Interviewer: A phenylalanine stands out at this site, on a strand of TssD, the type VI secretion system tube protein from Algoriphagus.

The target sequence is: MSQFILLTLASSRQGNIAGSVVKAGFEGLIEVFSTSHEIAIESSSSSIRSRFRTKHDVFAITKGIDKATVLLYDSLIRSERFSEMRLDCYSTGEDGSLSRFYSVELKDARIASIKQQLADPSLSPISELEVVSFTYGTITWLFADGSLEASGNATLLN

The starting nanobody, numbered sequentially like the target, is: QVQLQESGGGLVQAGGSLRLSCAASRSTSFFYAMNWYRQPPGMQRELVATIKSPLSIKYADSVKGRFTISRDRARNTVYLQMNSLKPEDTGVYYCNANLVGVTDLDKEDYWGQGTQVTVSS

A model of the two together, with the target as the first chain:
């Protein structure tokens, strides 16, 4: 069983932001190779009454350089808010069937940073790579096509 | 620490097949990419195949259509299925894995010890 992650991204100004995925049924989506994200409970030794405040770190993705790259830089420079941002995690069965088992939806997302490396492929097997970090207002987690769902709101702390 | 161990090399006649295995000491899902390289006798090591995901697989032109890279997450193993072998496929085959930091671009590379493949005419 193998897994892959696809990103759907859109803004009011640009519409859908297309990547370079060519697989039938997923044409033009953005492939994501990994994510990094943390939400932690802020704790204070000075608080007797428990106040559960959350700290939402940026949501970071790792991707190759693809058709979306230029549009993402344009969005970063313009401080553009995305109207849709959704990551879908797929698994492949031994028979080749595809199952979307986990999704993350980010509302009011903006790019906070892009870190890019383009190196000589004769010197490194990792010759094209970027990390894109996002802030967001609301995050929603979905499992098994939404049979289980939870949400969090980052605007309470940031 | 990550350890990679290749197996499945050997002597095979031209037109034959071999399947190489690379067992990893940790889940292969943590790596950005898993690669096979080969070093022909008297030549420099060259990239043969790369797998980043089921949607992102790349082959050297010399092996396209004959070799298939795949990953078995349950066994922490990457395979290279080599069909229609030619004498020029002879060499030491190395498994290689790349770990890349998600919040930065720090890179770590891991290499196996290699397994010999010899294709006789």
């Amino acid at each position: 069983m193998s897994q892959f992650i696809l990103l759907t991204l859109a803004s009011s100004r640009q519409g859908n932001i297309a990547g370079s995925v060519v697989k039938a049924g997923f044409e033009g989506l953005i492939e994501v190779f990994s994510t990094s994200h943390e939400i932690a409970i802020e704790s204070s030794s000075s608080s007797i009454r428990s106040r559960f405040r959350t700290k939402h770190d940026v949501f970071a993705i790792t991707k190759g350089i693809d058709k979306a790259t230029v549009l993402l830089y344009d969005s970063l420079i313009r401080s553009e808010r995305f109207s849709e941002m959704r990551l879908d995690c797929y698994s492949t069965g031994e028979d080749g069937s595809l199952s979307r088992f986990y999704s993350v939806e980010l509302k009011d997302a903006r790019i906070a940073s892009i870190k890019q490396q383009l190196a000589d492929p004769s010197l490194s097997p990792i010759s094209e790579l970027e990390v894109v970090s996002f802030t967001y207002g609301t995050i929603t987690w979905l499992f098994a096509d939404g049979s289980l769902e939870a949400s969090g709101n980052a605007t309470l702390l940031n | 620490q990550v350890q990679l161990q290749e197996s499945g090399g050997g002597l095979v006649q031209a037109g034959g097949s071999l399947r190489l295995s690379c067992a990893a000491s940790r889940s292969t899902s943590f790596f950005y990419a898993m690669n096979w390289y080969r070093q022909p006798p008297g030549m420099q090591r060259e990239l043969v195949a790369t797998i980043k995901s089921p949607l992102s697989i790349k082959y050297a032109d010399s092996v396209k259509g004959r070799f298939t890279i795949s990953r078995d997450r349950a066994r922490n193993t990457v395979y290279l299925q080599m069909n229609s072998l030619k004498p020029e496929d002879t060499g030491v085959y190395y498994c290689n894995a790349n770990l890349v930091g998600v919040t930065d671009l720090d890179k770590e590379d891991y290499w196996g010890q290699g397994t010999q493949v010899t294709v006789s005419s």

How do they meet?

Designer: The structures here are models, so every effect on binding is a prediction too. That phenylalanine is the target's Phe33. The nanobody's CDR1 and CDR2 gather around it, CDR2 also hydrogen-bonds to the target's Glu31, and CDR3 lies against its Ile126 and Leu129.

Interviewer: The first step combines Ser56→Arg in CDR2 with Val102→Pro in CDR3. What happens?

Designer: Computed binding goes down sharply. Ser56 hydrogen-bonds to the target's Glu31 and rests on Phe33, while Val102 meets its Thr35 and Ser36. The variant has no reliable pose, so neither mutation can be singled out.

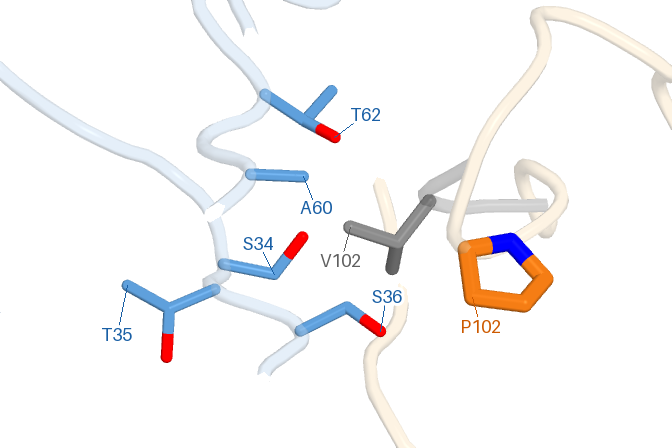
Val102→Pro near the target's Thr35 and Ser36, with the old side chain gray, the new one orange and target residues blue. Here and below, any dashes link polar atoms that lie close in one sampled model; the description keeps to bonds found in a majority of the models.

Interviewer: What about Tyr32→Val, in CDR1?

Designer: That brings a predicted gain and becomes the working design. Tyrosine spans the target's Phe33, Thr62, Ile126 and Leu129; valine keeps Phe33 and Leu129. The binder's Lys52 gains a hydrogen bond to the target's Pro125 backbone, though CDR3 slips off Leu129. A compact hydrophobic group may simply fit better here.

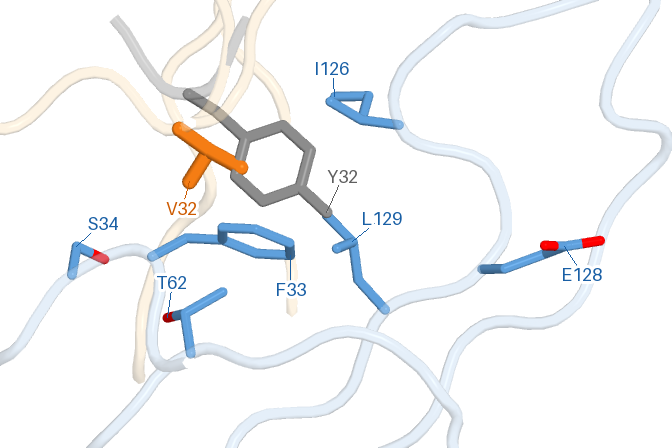
Tyr32→Val beside the target's Phe33, Thr62, Ile126 and Leu129.

Interviewer: And Val32→Ala, with Asp104→Gly in CDR3?

Designer: Computed binding goes down. Alanine gives up Phe33 and only grazes Leu129 and Ile126, so it may be too small. Position 104 hardly reaches the target either way, but its neighbours Thr103 and Leu105 lose the target's Lys115, so the glycine could share the blame.

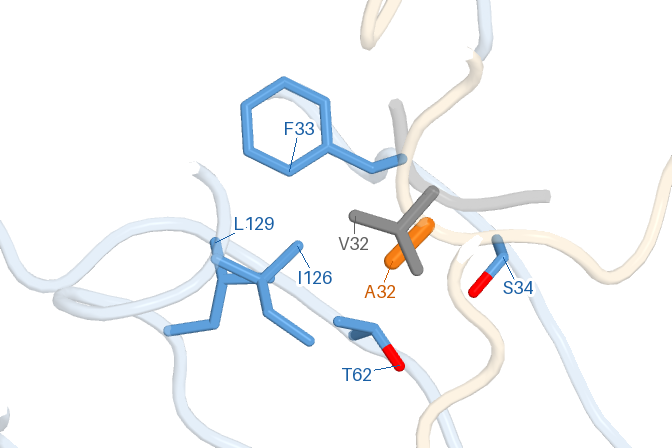
Val32→Ala near the target's Phe33, Ile126 and Leu129.

Interviewer: How do Leu55→Ile and Ser56→Ala fare in CDR2?

Designer: They give a large predicted loss, with no dependable pose. Leu55 normally lies against the target's Phe4, Lys23 and Glu31. Isoleucine branches closer to the backbone, and alanine lacks the hydroxyl that bonds to Glu31; either could matter.

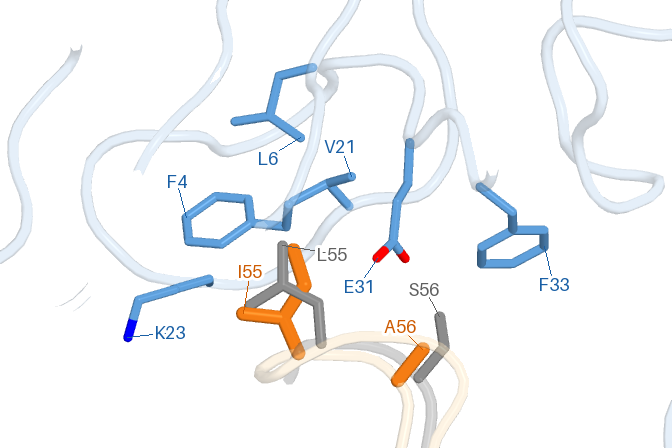
Leu55→Ile and Ser56→Ala by the target's Phe4, Lys23, Glu31 and Phe33.

Interviewer: What does Ser56→Arg do alone?

Designer: Computed binding goes down steeply, and again the placement is uncertain. Arginine might seem a natural partner for the target's Glu31, but the spot between that glutamate and Phe33 appears to suit a short hydrogen-bond donor.

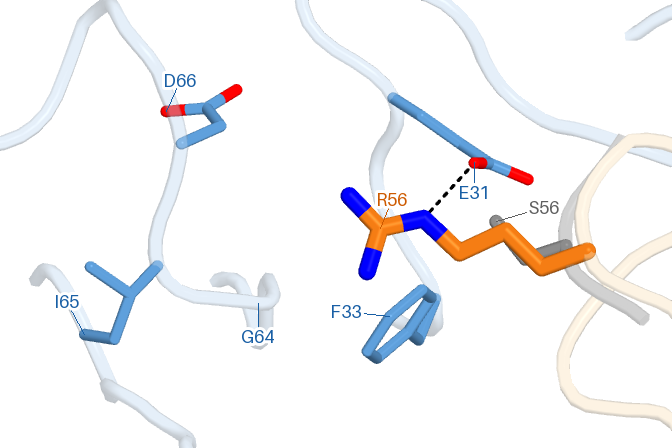
Ser56→Arg next to the target's Glu31 and Phe33.

Interviewer: Suppose Lys52→Ile, in CDR2, comes with Val102→Pro.

Designer: Computed binding goes up, and both join the working design. Position 52 trades its hydrogen bond to the target's Pro125 for contact with Ile126, while keeping Phe33, a plausible match of hydrophobic surfaces. Proline keeps valine's contact with the target's Ser36, and the binder's Val100 and Leu105 return to Leu129. The credit can't be divided.

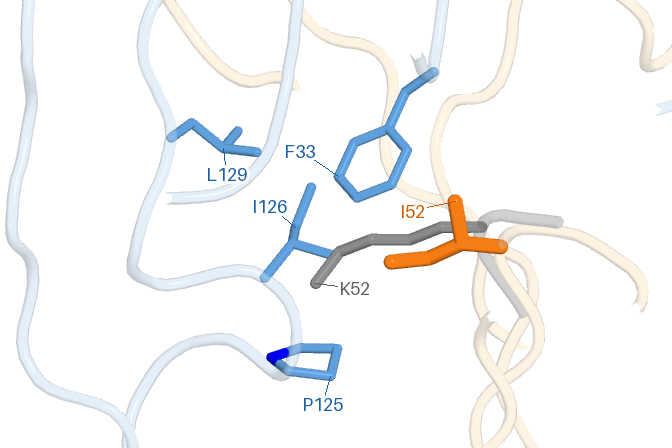
Lys52→Ile among the target's Phe33, Pro125, Ile126 and Leu129.

Interviewer: How about Phe31→Lys in CDR1, Ser56→Arg, and Asn98→Val in CDR3?

Designer: The predicted loss is large. The binder's position 31 has no lasting contact before or after, and position 98 stays on the target's Ile126. Arg56 leans on Phe33 but lacks serine's bond to Glu31, making it the likeliest cause.

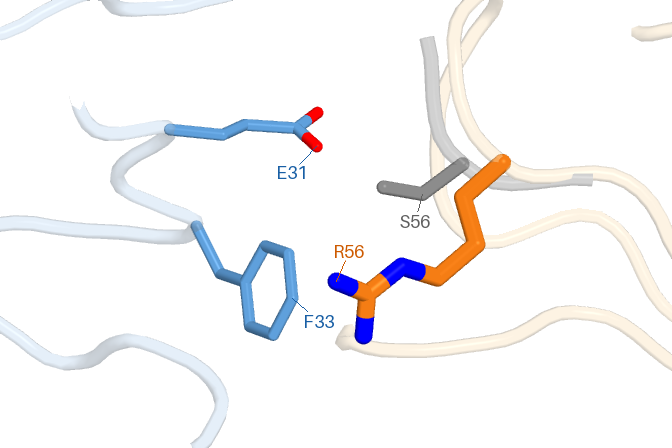
Ser56→Arg with the target's Glu31 and Phe33.

Interviewer: And Ser56→Arg with Asp106→Gly, in CDR3?

Designer: Computed binding again goes far down. Neither residue at 106 holds the target, and the binder's Leu105 leaves Leu129. Arginine once more sits on the target's Phe33 without bonding to Glu31.

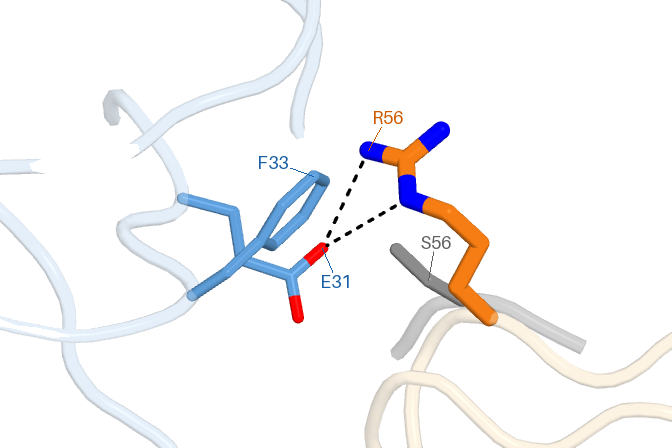
Ser56→Arg shown against the target's Glu31 and Phe33.

Interviewer: What comes of Ser53→Lys in CDR2 and Lys107→Leu in CDR3?

Designer: A heavy predicted loss, with no trustworthy pose. Both original residues make hydrogen bonds, Ser53 to the target's Glu31 and Lys107 to its Ile126 backbone. Lysine may be too long for the first role, and leucine's side chain cannot fill the second.

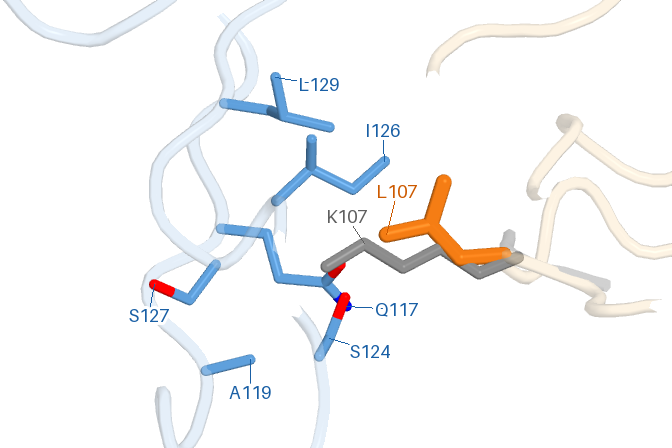
Lys107→Leu, laid onto the earlier pose, near the target's Ser124, Ile126 and Leu129.

Interviewer: Take Thr50→Tyr and Leu55→His in CDR2, plus Leu105→Glu in CDR3.

Designer: Computed binding goes down a long way, and no clear pose emerges. Thr50 touches the target's Pro125, Leu55 its Phe4, and Leu105 its Leu129 and Val131. Added bulk at the first contact or polarity at the others could be responsible.

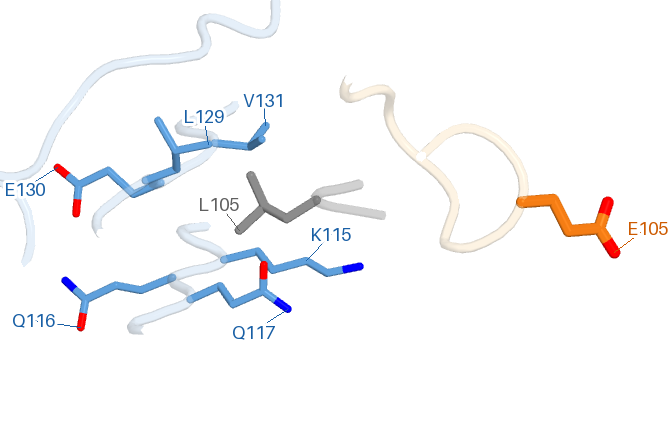
Leu105→Glu, laid onto the earlier pose, near the target's Lys115, Leu129 and Val131.

Interviewer: What if Phe31→Lys, Asn98→Val and Asp106→Gly come together?

Designer: The result is a predicted gain, and all three enter the working design. Val98 adds the target's Pro125 to Ile126, nonpolar partners that suit valine, while Lys31 brushes its Ser34 and Gly106 its Ile126. The pose shifts: the binder's Lys58 forms a salt bridge with Glu128, Ile52 moves from Ile126 to Leu129, and Val32 leaves Phe33. No single mutation earns the credit, but their earlier showing probably reflects Arg56.

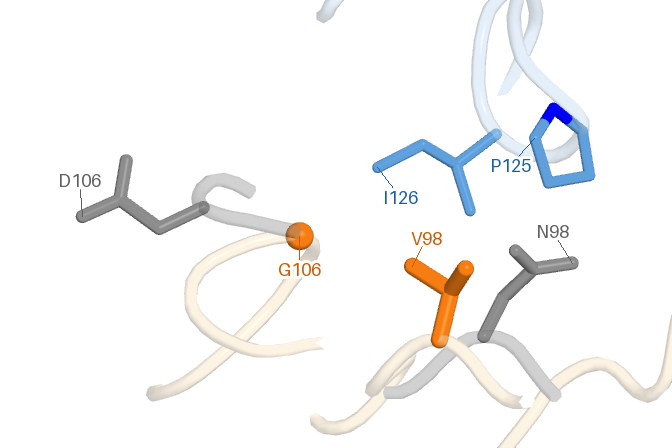
Asn98→Val and Asp106→Gly by the target's Pro125 and Ile126.

Interviewer: Now Ser53→Asp, Leu55→Ile and Ser56→Ala, all in CDR2?

Designer: They bring a steep predicted loss. Both serines' hydrogen bonds to the target's Glu31 disappear, and Asp53 puts a negative charge beside it, which should repel. Ile55 still touches Glu31 but misses Phe4 and Lys23.

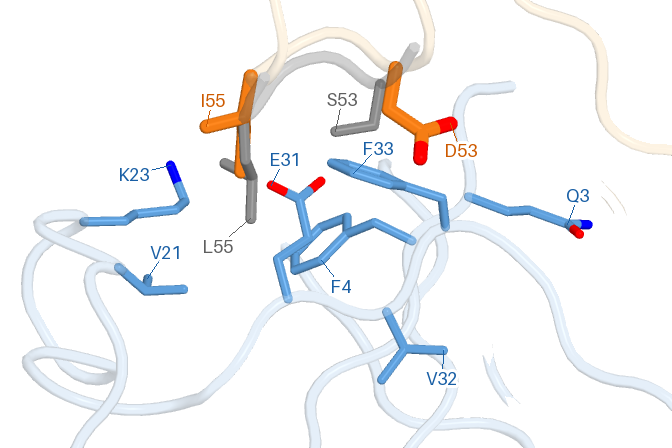
Leu55→Ile and Ser53→Asp around the target's Phe4, Lys23 and Glu31.

Interviewer: How does the design take Asn35→Glu in CDR1 and Gly101→Asn in CDR3?

Designer: Computed binding goes down greatly. Glu35 stays on the target's Pro125, which offers its charge no partner, and Asn101 loses glycine's light touch on Ser34 and Thr62. The pose moves, and the binder's Val100 loses its backbone hydrogen bond to Thr62.

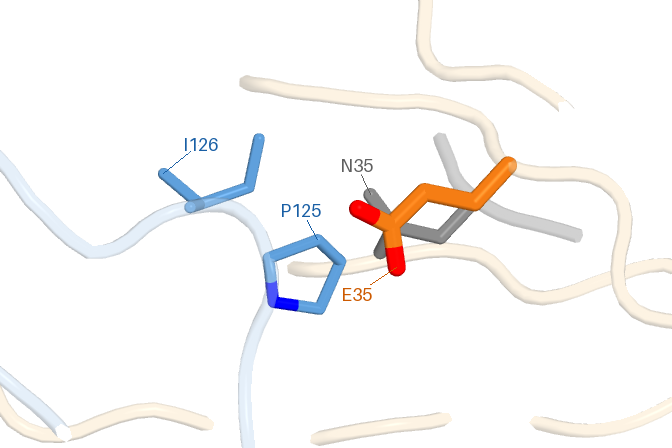
Asn35→Glu beside the target's Pro125 and Ile126.

Interviewer: And Gly106→Ile by itself?

Designer: That is a large predicted loss. Like glycine, isoleucine only skims the target's Ile126, now also Ser124 and Leu129. Meanwhile the binder's Thr50 leaves Pro125, Ile52 leaves Leu129, and Val100 loses its bond to Thr62. A bulky, branched residue may distort CDR3 here.

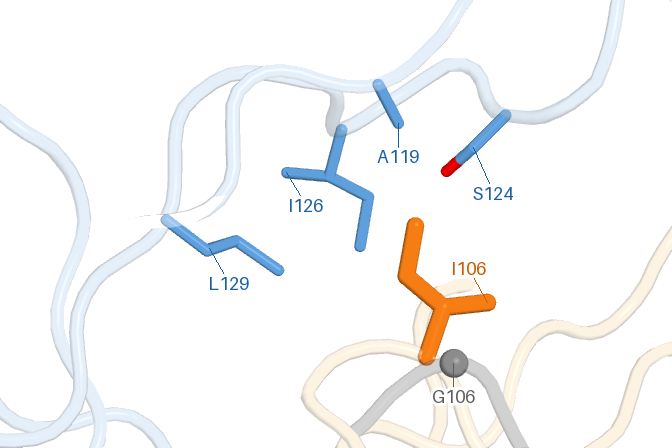
Gly106→Ile near the target's Ser124, Ile126 and Leu129.

Interviewer: What does Pro102→Arg do?

Designer: Computed binding goes down. In the working design, proline nestles against the target's Ser34, Thr35, Ser36, Ala60, Ile61 and Val131. Arginine merely grazes Thr62 and Val131, and the pose shifts. This strand surface seems to prefer something compact.

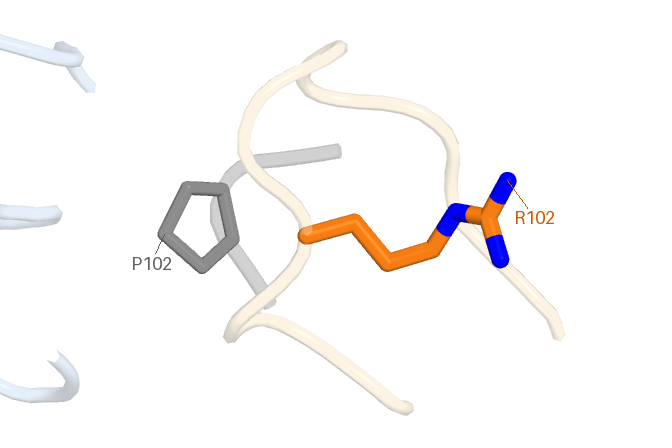
Pro102→Arg, with the old binder laid onto the new pose and no target residue near enough to draw.

Interviewer: Consider Thr28→Ser in CDR1 with Ser56→Arg and Pro102→Gly.

Designer: A severe predicted loss follows, without a credible pose. Thr28 has no stable target contact to lose. Glycine removes the ring that lies on the target's strands, but Arg56 could explain the result alone.

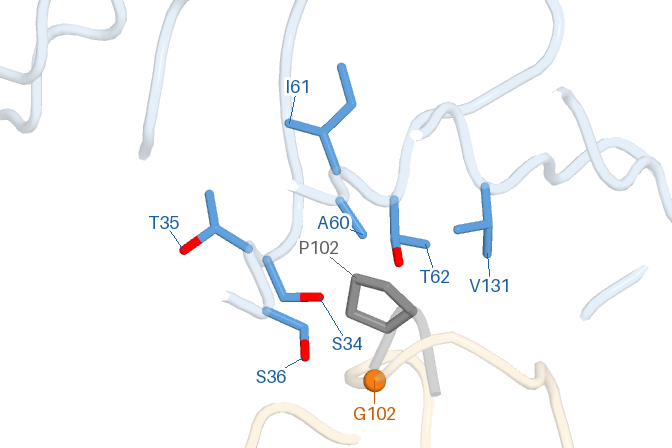
Pro102→Gly by the target's Ser34, Thr35, Ser36, Ala60, Ile61 and Val131.

Interviewer: What about Ile52→Asn?

Designer: Computed binding goes down sharply. Asparagine keeps the target's Phe33 but loses Leu129. Isoleucine, and even the earlier lysine, offer more hydrocarbon, which this hydrophobic patch probably needs.

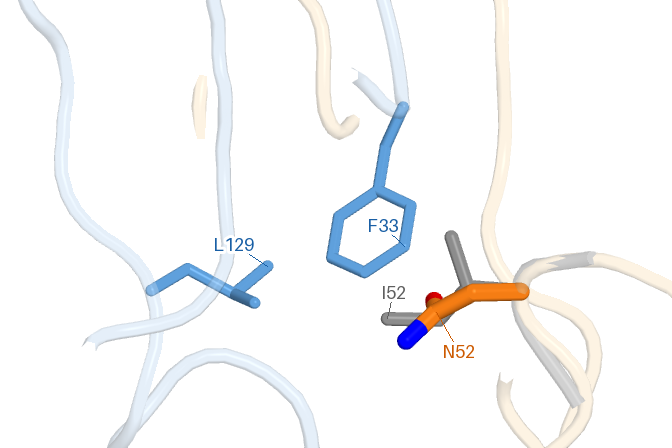
Ile52→Asn next to the target's Phe33 and Leu129.

Interviewer: And Thr50→Leu and Pro54→Thr in CDR2, with Gly101→Ser?

Designer: The predicted loss is large. Leu50 stays on the target's Pro125, Thr54 swaps proline's contact with Gln3 for a faint one with Phe4, and Ser101 just reaches Val131. The binder shifts, breaking its Lys58 salt bridge to Glu128 and lifting Ile52 off Leu129. The contacts don't reveal which mutation drives that.

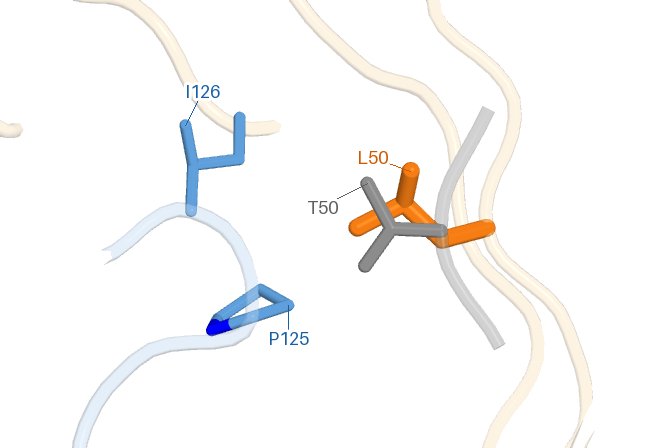
Thr50→Leu beside the target's Pro125 and Ile126.

Interviewer: Which design comes out best overall?

Designer: The one carrying Phe31→Lys, Tyr32→Val, Lys52→Ile, Asn98→Val, Val102→Pro and Asp106→Gly. Its predicted gain over the start is large, and its interface is modelled with confidence.

Its sequence is: QVQLQESGGGLVQAGGSLRLSCAASRSTSFKVAMNWYRQPPGMQRELVATIISPLSIKYADSVKGRFTISRDRARNTVYLQMNSLKPEDTGVYYCNAVLVGPTDLGKEDYWGQGTQVTVSS

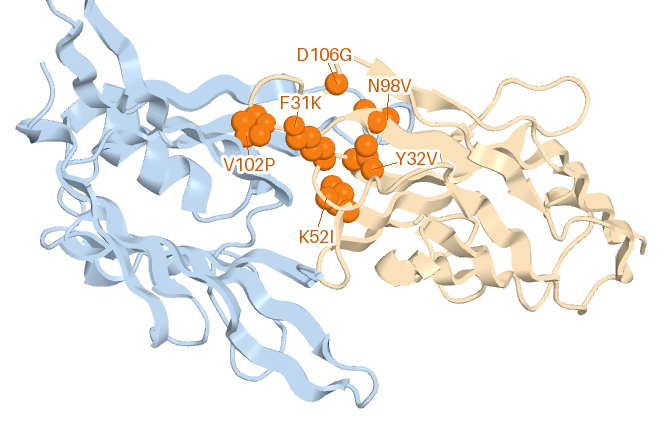
The whole final complex, with the target pale blue, the binder pale orange and side chains that differ from the start as orange spheres.

Interviewer: So what does this target want from a binder?

Designer: The predictions favor short hydrogen-bond donors, Ser53 and Ser56, at the target's Glu31, with Leu55 reaching its Phe4 and Lys23. They favor aliphatic side chains on its hydrophobic patch: Ile52 on Phe33 and Leu129, Val98 on Pro125 and Ile126, and Leu105 on Ile126 and Leu129. Pro102 covers the target's strands, Val100's backbone bonds to its Thr62, and Lys58 pairs with its Glu128. Valine is preferred to tyrosine at binder position 32.

They argue against arginine at 56 or 102, asparagine at 52 and isoleucine at 106. Less certainly, since those mutations come in groups, they also discourage a charge at 53 or replacing Gly101.